# Fitting a nanobody to a DUF3253 domain-containing protein

The site on this DUF3253 domain-containing protein from Alphaproteobacteria posed a mixed chemical problem. Its largely helical surface placed acidic glutamates among nonpolar residues. Covering nonpolar surface is generally favorable, but a carboxylate that loses its water needs new polar partners.

Target sequence: MIDTNDADQNAASSGANAIGTSDPVAVDPVASVILEVLGAAKPGGFVSPEEVARAVAEARRKRNDPPDLWRRYLAAVKQQAIHLARAGEIQVLRKGQPVGDPARVKGVIRYRLPS

Starting nanobody: EVQLVESGGGLVQAGGFLRLSCELRGSSFSNTVLAWFRQAPGKEREFVAGMGVVPNYAEFVKGRFTISRDNAKSTVYLQMSSLKPEDTAIYFCARNRRRRHLGDPASYDYWGRGTQVTVSS

Backbone model:
């Protein structure tokens, strides 16, 4: 176990870097859920848009929300996945293959972290 | 300086409960995952639970532990219930800013000193 409370990580200490470099860019809450769900998946594993939408729904669920609340987030998940894929943060797959233009893909899709 | 400060460990009888806390100091609390790992004597560290926006749990602890987050206090909590002797371990808090491979200790850039949890029969 490494104690990483290093007092001398220079100006970039603790992932907080000097001007011109920065912590990971603040992302949309839905995009954050995509990254966290993919980050928790088994190495090389695929995640469906529904799996992400269900995670979003559970994080936002209120007492009287219906069991199918996740359906309301599916479009937002797909939109944010396109943004992340275009930024190189995830891959959008169809039939096991990364798509060329994630905004134009049709059919059953999956998400994974780039290798 | 980034620091992760754990607290809340201790000795408890089987069936009991504990609440662990992990405060992140010296860095932005947003856009990062804080996670709990544990290490029993003679065993490797293993992922227990992590949370950024959503919670993620190791399969073996789902249903007994709940992770939560208090942004105002820059703190993540692990509520442990129905504790068993096999939960005895040092529990470490760790930070994963890239949100990749949450179960892999190598994906975490800062670690706390750990807090001991001991569950007696």
């Amino acid at each position: 176990m490494i104690d990483t409370n290093d007092a001398d990580q220079n100006a970039a200490s603790s992932g907080a870097n000097a001007i011109g470099t920065s912590d990971p860019v603040a992302v949309d809450p839905v995009a954050s859920v995509i990254l966290e769900v993919l980050g928790a998946a088994k190495p090389g594993g695929f995640v469906s848009p529904e799996e992400v939408a269900r995670a979003v729904a559970e994080a936002r669920r209120k007492r009287n929300d219906p069991p199918d609340l996740w359906r309301r987030y599916l479009a937002a998940v797909k939109q944010q996945a396109i943004h992340l894929a275009r930024a190189g943060e995830i891959q959008v797959l169809r039939k096991g293959q990364p798509v060329g233009d994630p905004a134009r893909v049709k059919g059953v899709i999956r998400y994974r972290l780039p290798s | 300086e980034v620091q992760l400060v754990e607290s809340g460990g201790g000795l408890v009888q089987a069936g009991g409960f504990l609440r662990l806390s992990c405060e992140l100091r010296g860095s932005s609390f947003s856009n990062t995952v804080l996670a709990w790992f544990r290490q029993a004597p003679g065993k490797e560290r293993e992922f227990v639970a992590g949370m950024g926006v959503v919670p993620n749990y190791a399969e073996f602890v789902k249903g007994r532990f709940t992770i939560s987050r208090d942004n105002a206090k820059s703190t993540v909590y692990l509520q442990m219930s129905s504790l068993k002797p096999e939960d005895t371990a040092i529990y470490f808090c760790a930070r994963n800013r890239r949100r990749r491979h949450l179960g892999d200790p190598a994906s975490y850039d800062y670690w706390g000193r750990g807090t001991q949890v001991t569950v007696s029969s």

All structures and binding outcomes here came from computation, with nothing measured experimentally. Residues are numbered sequentially along each chain, not by an antibody convention.

The nanobody initially used all three binding loops, CDR1, CDR2 and CDR3. The backbone of CDR2 hydrogen-bonded to target Glu36, and that of CDR3 to the backbone of target Gly39. Each trial was compared with the template, meaning the best design so far, beginning with this one.

## 1. N31D

With N31D in CDR1, the nanobody was predicted to bind more weakly. Binder Asn31 had rested against target Ala26, whereas aspartate kept no steady contact and the binder shifted. The two side chains are similar in size, so the added negative charge was a plausible cause.

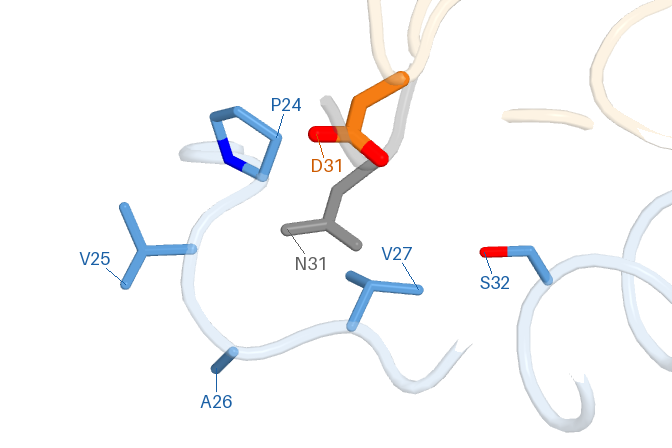
N31D, with the old side chain in gray, the new one in orange, and target Pro24, Val25, Ala26, Val27 and Ser32 in blue. Only one of the repeated predictions is pictured each time, with dashes for its possible hydrogen bonds; the discussion ignores those that don't recur across predictions.

## 2. L102P, D109E and Y110L

Combining L102P, D109E and Y110L in CDR3 gave a far poorer predicted binder, which could not be placed reliably. Of the three original residues, only Leu102 had steadily engaged the target, covering its Gly39 and Ala40 and bonding to the Gly39 backbone. Proline lacks an amide hydrogen and may have disrupted that pairing, although the other substitutions could also have contributed.

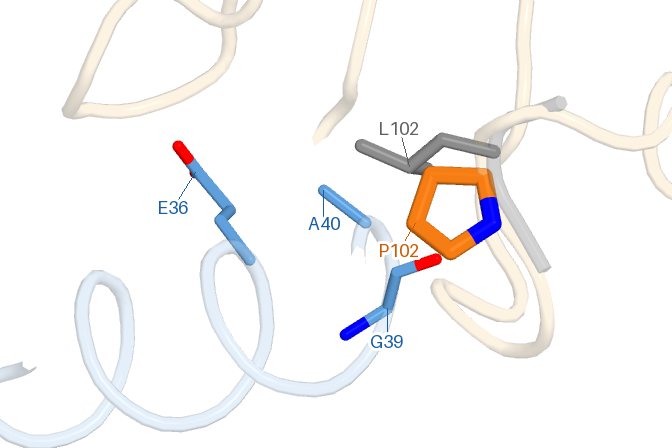
L102P laid onto the template's pose, beside target Glu36, Gly39 and Ala40.

## 3. R99Y

The modelled interface deteriorated with R99Y in CDR3. Tyrosine preserved contact with target Leu35 and Glu36 but lost arginine's packing and hydrogen bond at target Ser32. A flexible, positive side chain probably suited this acidic neighborhood better than a neutral ring.

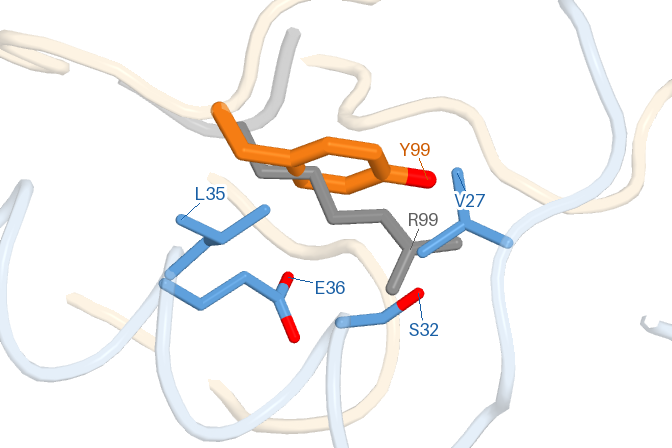
R99Y with target Val27, Ser32, Leu35 and Glu36.

## 4. D109A

The D109A variant was expected to be a much weaker binder. Neither residue at this CDR3 position steadily touched the target, yet the binder shifted, and its Arg99 lost the hydrogen bond to target Ser32 and its packing against Glu36. Binder Asp109 may have supported the loop's shape from outside the interface.

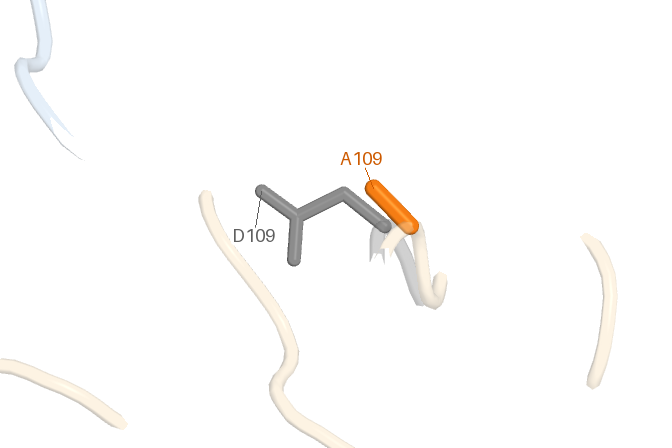
D109A, with the template laid onto the new pose and no target residue near enough to draw.

## 5. L102S

L102S yielded a poorer predicted binder. Serine retained neither leucine's packing against target Gly39 and Ala40 nor its backbone bond to Gly39, and the nanobody adopted a different pose. Serine is capable of the same backbone bond, which suggested that nonpolar bulk had helped hold the main chain in place.

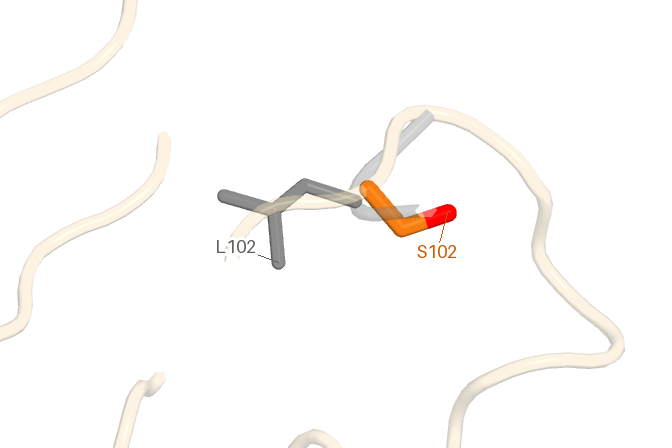
L102S, with the template superimposed on the new pose and no target residue within drawing range.

## 6. R97K, R99K and L102F

Together, R97K, R99K and L102F produced a nanobody predicted to bind more tightly, and it became the template. Binder Lys97 gave up arginine's contacts with target Asp23 and Pro24. Binder Lys99 left target Ser32 but stayed against Leu35 and Glu36, forming a salt bridge with the latter. Binder Phe102 kept leucine's contacts and also reached target Glu36.

As the pose adjusted, binder Val53 gained packing against that glutamate, while Gly52 lost its backbone bond to it. Enclosing the glutamate while supplying a countercharge could explain the gain, but no single substitution could be credited.

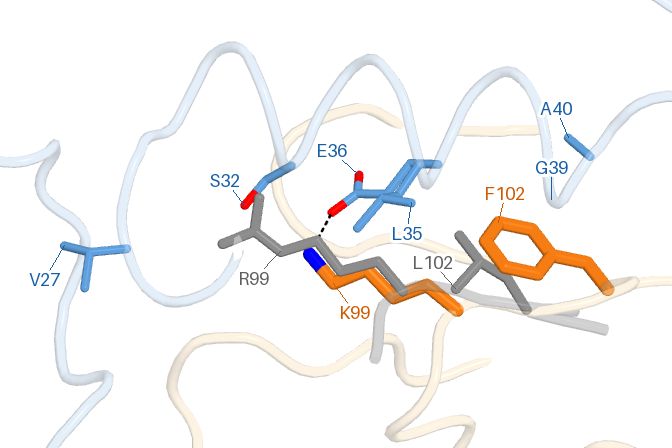
R99K and L102F among target Ser32, Leu35, Glu36, Gly39 and Ala40.

## 7. V53T

After V53T in CDR2, the design was expected to be a weaker binder. Threonine kept the contact with target Val33 and the backbone bond to target Glu36, but exchanged packing on that glutamate for another hydrogen bond. The new bond may not have repaid the cost of removing water from the hydroxyl.

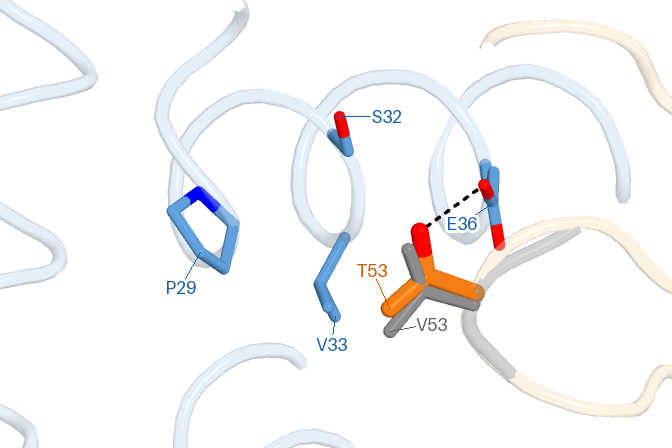
V53T beside target Pro29, Ser32, Val33 and Glu36.

## 8. S30A, G52N and K99Y

With S30A, G52N and K99Y, the modelled interface deteriorated sharply. Binder Ala30 only grazed target Pro24. Binder Asn52 and Tyr99 both hydrogen-bonded to target Ser32, and Asn52 also engaged target Glu36, but the salt bridge from position 99 disappeared.

Binder Val33 and Val53 also stopped packing against target Glu36, and the salt bridge to target Glu89 passed from binder Arg100 to Arg98. The new polar contacts apparently failed to offset these disturbances, though the individual effects were not separable.

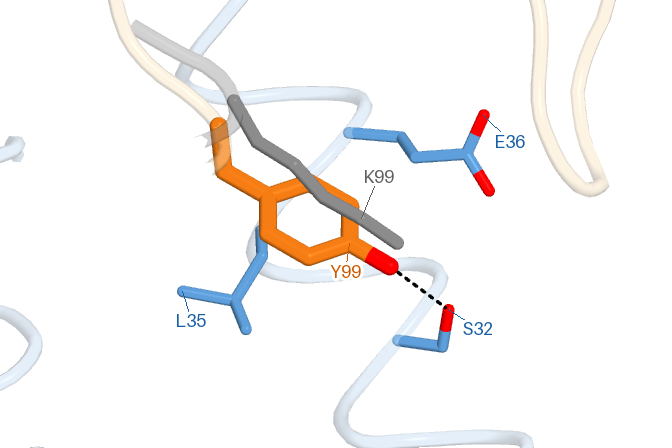
K99Y with target Ser32, Leu35 and Glu36, the template laid onto the new pose.

## 9. S30I

S30I in CDR1 made a far poorer predicted binder. Neither serine nor isoleucine had a steady target partner, but the binder moved: its Arg100 left target Leu113, and its His101 lost the backbone bond to target Gly39. The effect seemed indirect, and contacts at position 30 did not explain it.

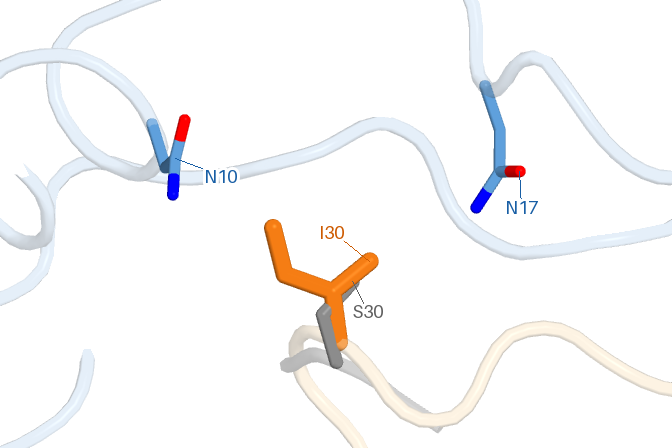
S30I with target Asn10 and Asn17, the template superimposed on the new pose.

## 10. V53P, V54L and N56V

The CDR2 variant carrying V53P, V54L and N56V was predicted to bind much more weakly, with no dependable pose. The original valines had covered target Val33 and offered backbone bonds to target Glu36, while binder Asn56 lay against target Ala40. Proline would remove a backbone donor, a plausible but unisolated cause.

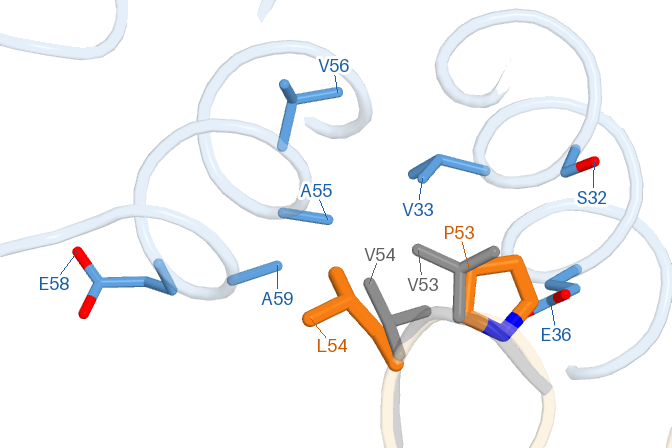
V53P and V54L on the template's pose, near target Val33, Glu36, Ala55 and Ala59.

## 11. V33G, V53T and K97T

V33G, V53T and K97T gave a design expected to be a far weaker binder, and its placement was uncertain. Binder Val33 and Val53 had both pressed against target Glu36, while Lys97 had no steady partner. V53T was already unfavorable alone, and removing the side chain of binder Val33 may have uncovered the glutamate further.

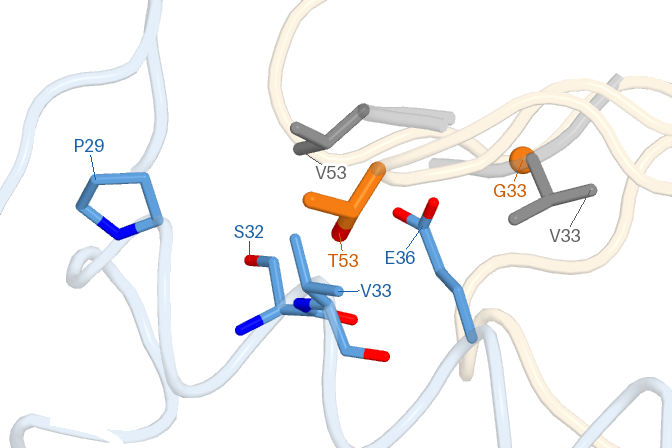
V53T and V33G on the template's pose, with target Pro29, Ser32, Val33 and Glu36.

## 12. S30Y, V53N and K99R

The combination of S30Y, V53N and K99R was a poorer predicted binder. Binder Tyr30 hydrogen-bonded to the backbone of target Val27, binder Asn53 to target Glu36, and binder Asn31 to target Ser32. However, Asn53 no longer packed against the glutamate, Arg99 lacked lysine's salt bridge, and binder His101 and Phe102 lost their backbone pairing with target Gly39. Again, new hydrogen bonds did not appear to compensate for the lost contacts.

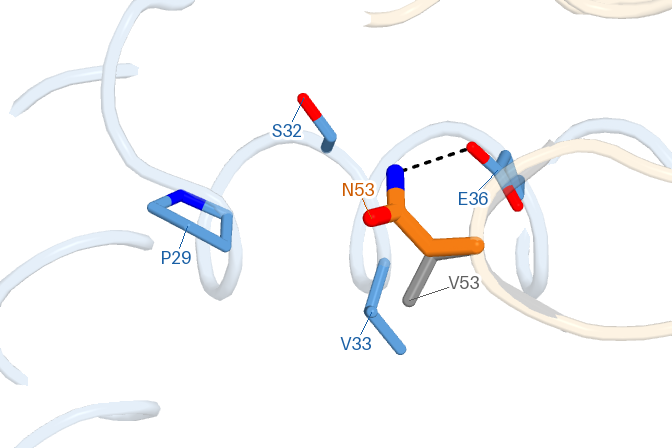
V53N near target Pro29, Ser32, Val33 and Glu36, with the template laid onto the new pose.

## 13. S30T

S30T left predicted binding about the same and was not carried forward. Threonine, like serine, made no lasting target contact. Set beside the isoleucine result, this suggested that a small hydroxyl-bearing residue was easier to accommodate here than a larger nonpolar one.

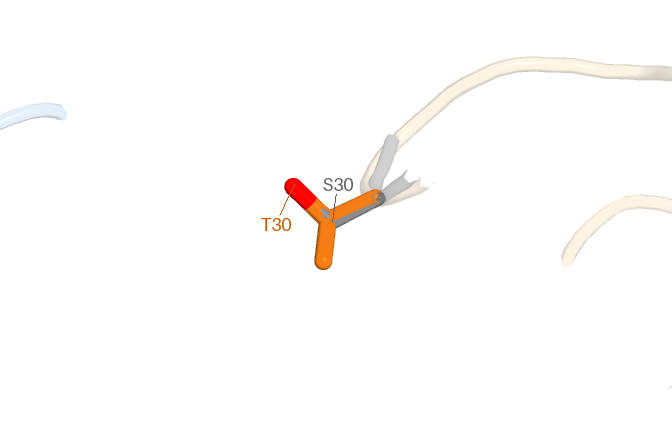
S30T, with the template overlaid on the new pose and no target residue close enough to show.

## 14. K97R

Restoring arginine with K97R made little difference to predicted binding, so the template kept lysine. The pose shifted, but neither residue steadily engaged the target. The gain in trial 6 therefore probably came from K99, F102 or both, the binder's new lysine and phenylalanine.

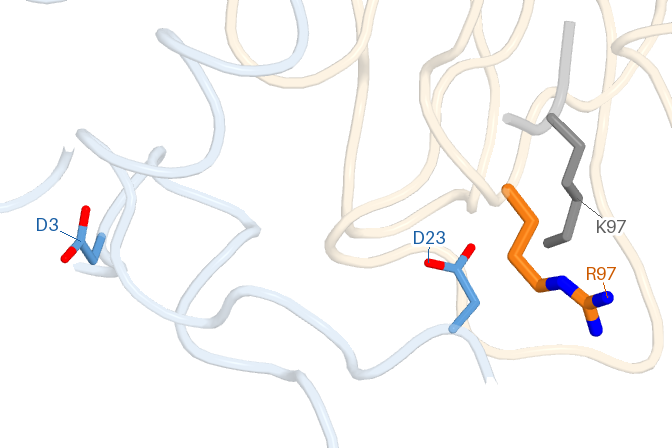
K97R with target Asp3 and Asp23.

## 15. S28G

The modelled interface improved with S28G in CDR1, and this variant became the template. The binder shifted, although position 28 had no steady target contact before or after. Glycine permits backbone angles that are difficult for serine and may have eased the loop, but the contacts did not establish a reason.

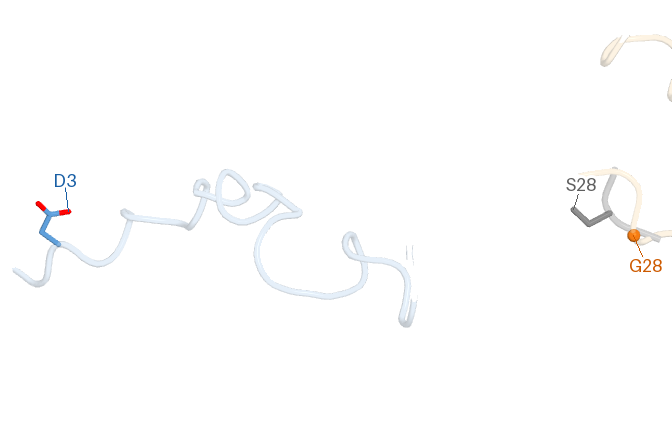
S28G with target Asp3.

## 16. V54G

With V54G, the nanobody was predicted to bind far more weakly and had no trustworthy pose. Binder Val54 had packed against target Val33 and Ala55 while its backbone bonded to target Glu36. Glycine removed the nonpolar side chain and probably loosened that stretch of CDR2.

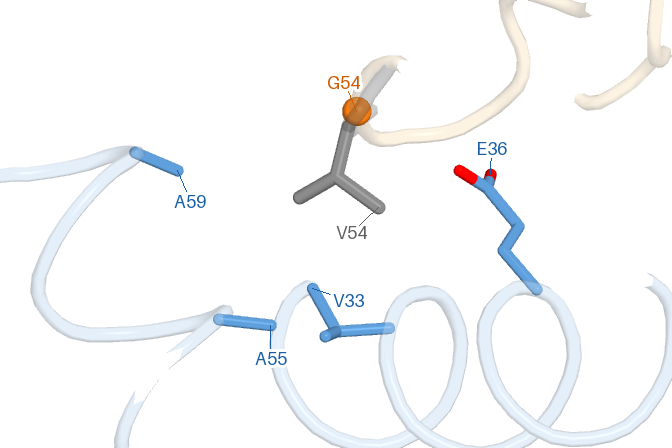
V54G on the template's pose, beside target Val33, Glu36, Ala55 and Ala59.

## 17. V54Y

The V54Y variant was expected to be a weaker binder. Tyrosine kept valine's contacts and added target Val37, but neighboring binder Val53 traded its packing on target Glu36 for Ser32. Together with the glycine result, this suggested that position 54 needed enough bulk to cover the patch without displacing the loop.

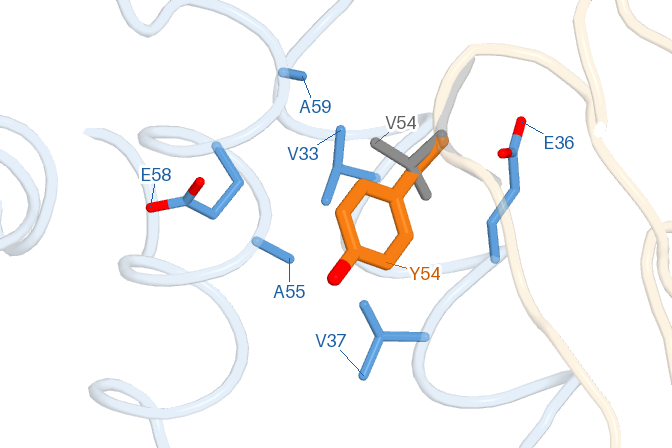
V54Y with target Val33, Glu36, Val37 and Ala55, the template laid onto the new pose.

## 18. V53L, N56I and R100N

V53L, N56I and R100N made a much poorer predicted binder, for which no reliable arrangement emerged. In the template, Val53 contacted target Val33 and Glu36, and Asn56 touched target Ala40. Binder Arg100 lay against target Leu113 and held target Glu89 through a salt bridge and a bond to its backbone. Neutral asparagine could not reproduce that bridge, though the CDR2 substitutions may have mattered as much.

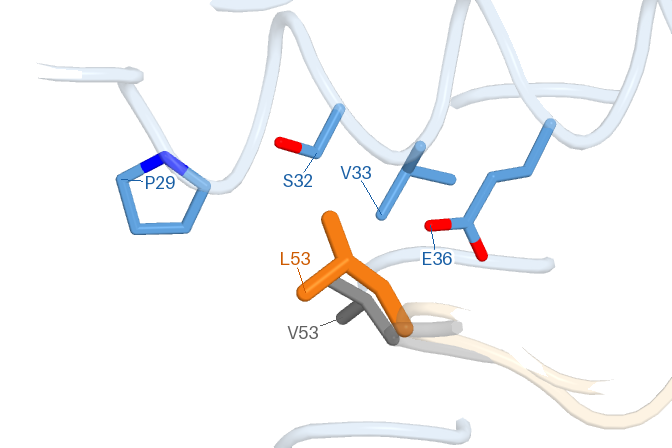
V53L on the template's pose, near target Pro29, Ser32, Val33 and Glu36.

## 19. V53K

The modelled interface deteriorated greatly with V53K. Lysine kept valine's contacts and also touched target Ser32, but formed no salt bridge with target Glu36. The contacts alone did not explain so large a loss; partly burying an unpaired charge was one possibility.

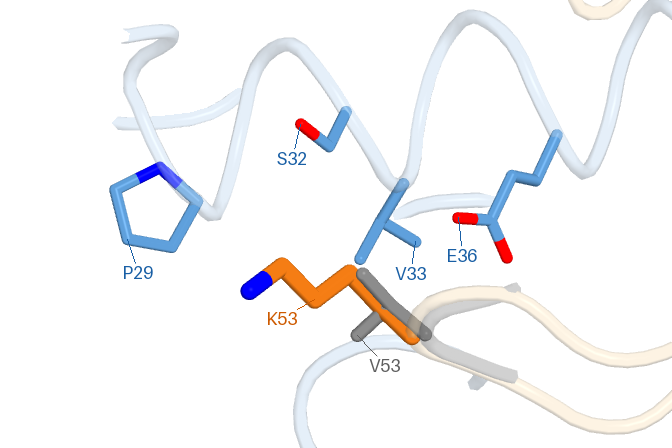
V53K beside target Pro29, Ser32, Val33 and Glu36.

## The final design and what the target wants

The best design came from trial 15 and carried S28G, R97K, R99K and L102F. It was predicted to bind far more tightly than the starting nanobody, with a confidently modelled interface.

Final nanobody: EVQLVESGGGLVQAGGFLRLSCELRGSGFSNTVLAWFRQAPGKEREFVAGMGVVPNYAEFVKGRFTISRDNAKSTVYLQMSSLKPEDTAIYFCARNKRKRHFGDPASYDYWGRGTQVTVSS

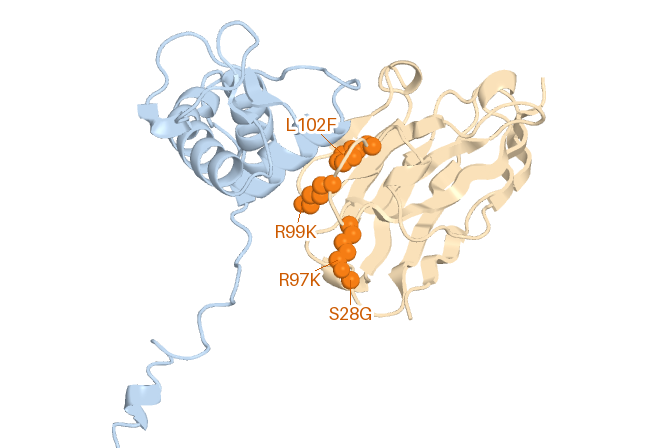
The final complex, with the target in pale blue, the binder in pale orange and the side chains changed by S28G, R97K, R99K and L102F as orange spheres.

The predictions favored surrounding target Glu36 with both polar partners and nonpolar cover. In the final binder, the backbone of Gly52, Val53 and Val54 supplied hydrogen bonds, Lys99 supplied the countercharge, and Val33, Val53 and Phe102 packed around it. Compact, nonpolar valine was preferred to every alternative tried at binder positions 53 and 54, over target Val33.

In CDR3, the favored design paired the backbone of His101 and Phe102 with target Gly39, apparently helped by a large nonpolar side chain at 102. The binder's long, positive Arg100 reached target Glu89 and Leu113, and its Asn56 in CDR2 covered target Ala40, though neither was tested alone.

The predictions disfavored polar or charged residues at binder position 53, glycine or a bulky ring at 54, tyrosine at 99 and serine at 102. Away from the center of the interface, they favored glycine at 28, serine or threonine at 30, asparagine over aspartate at 31, and keeping Asp109. Extra hydrogen bonds were a poor trade when they cost the packing or charge pairing around target Glu36.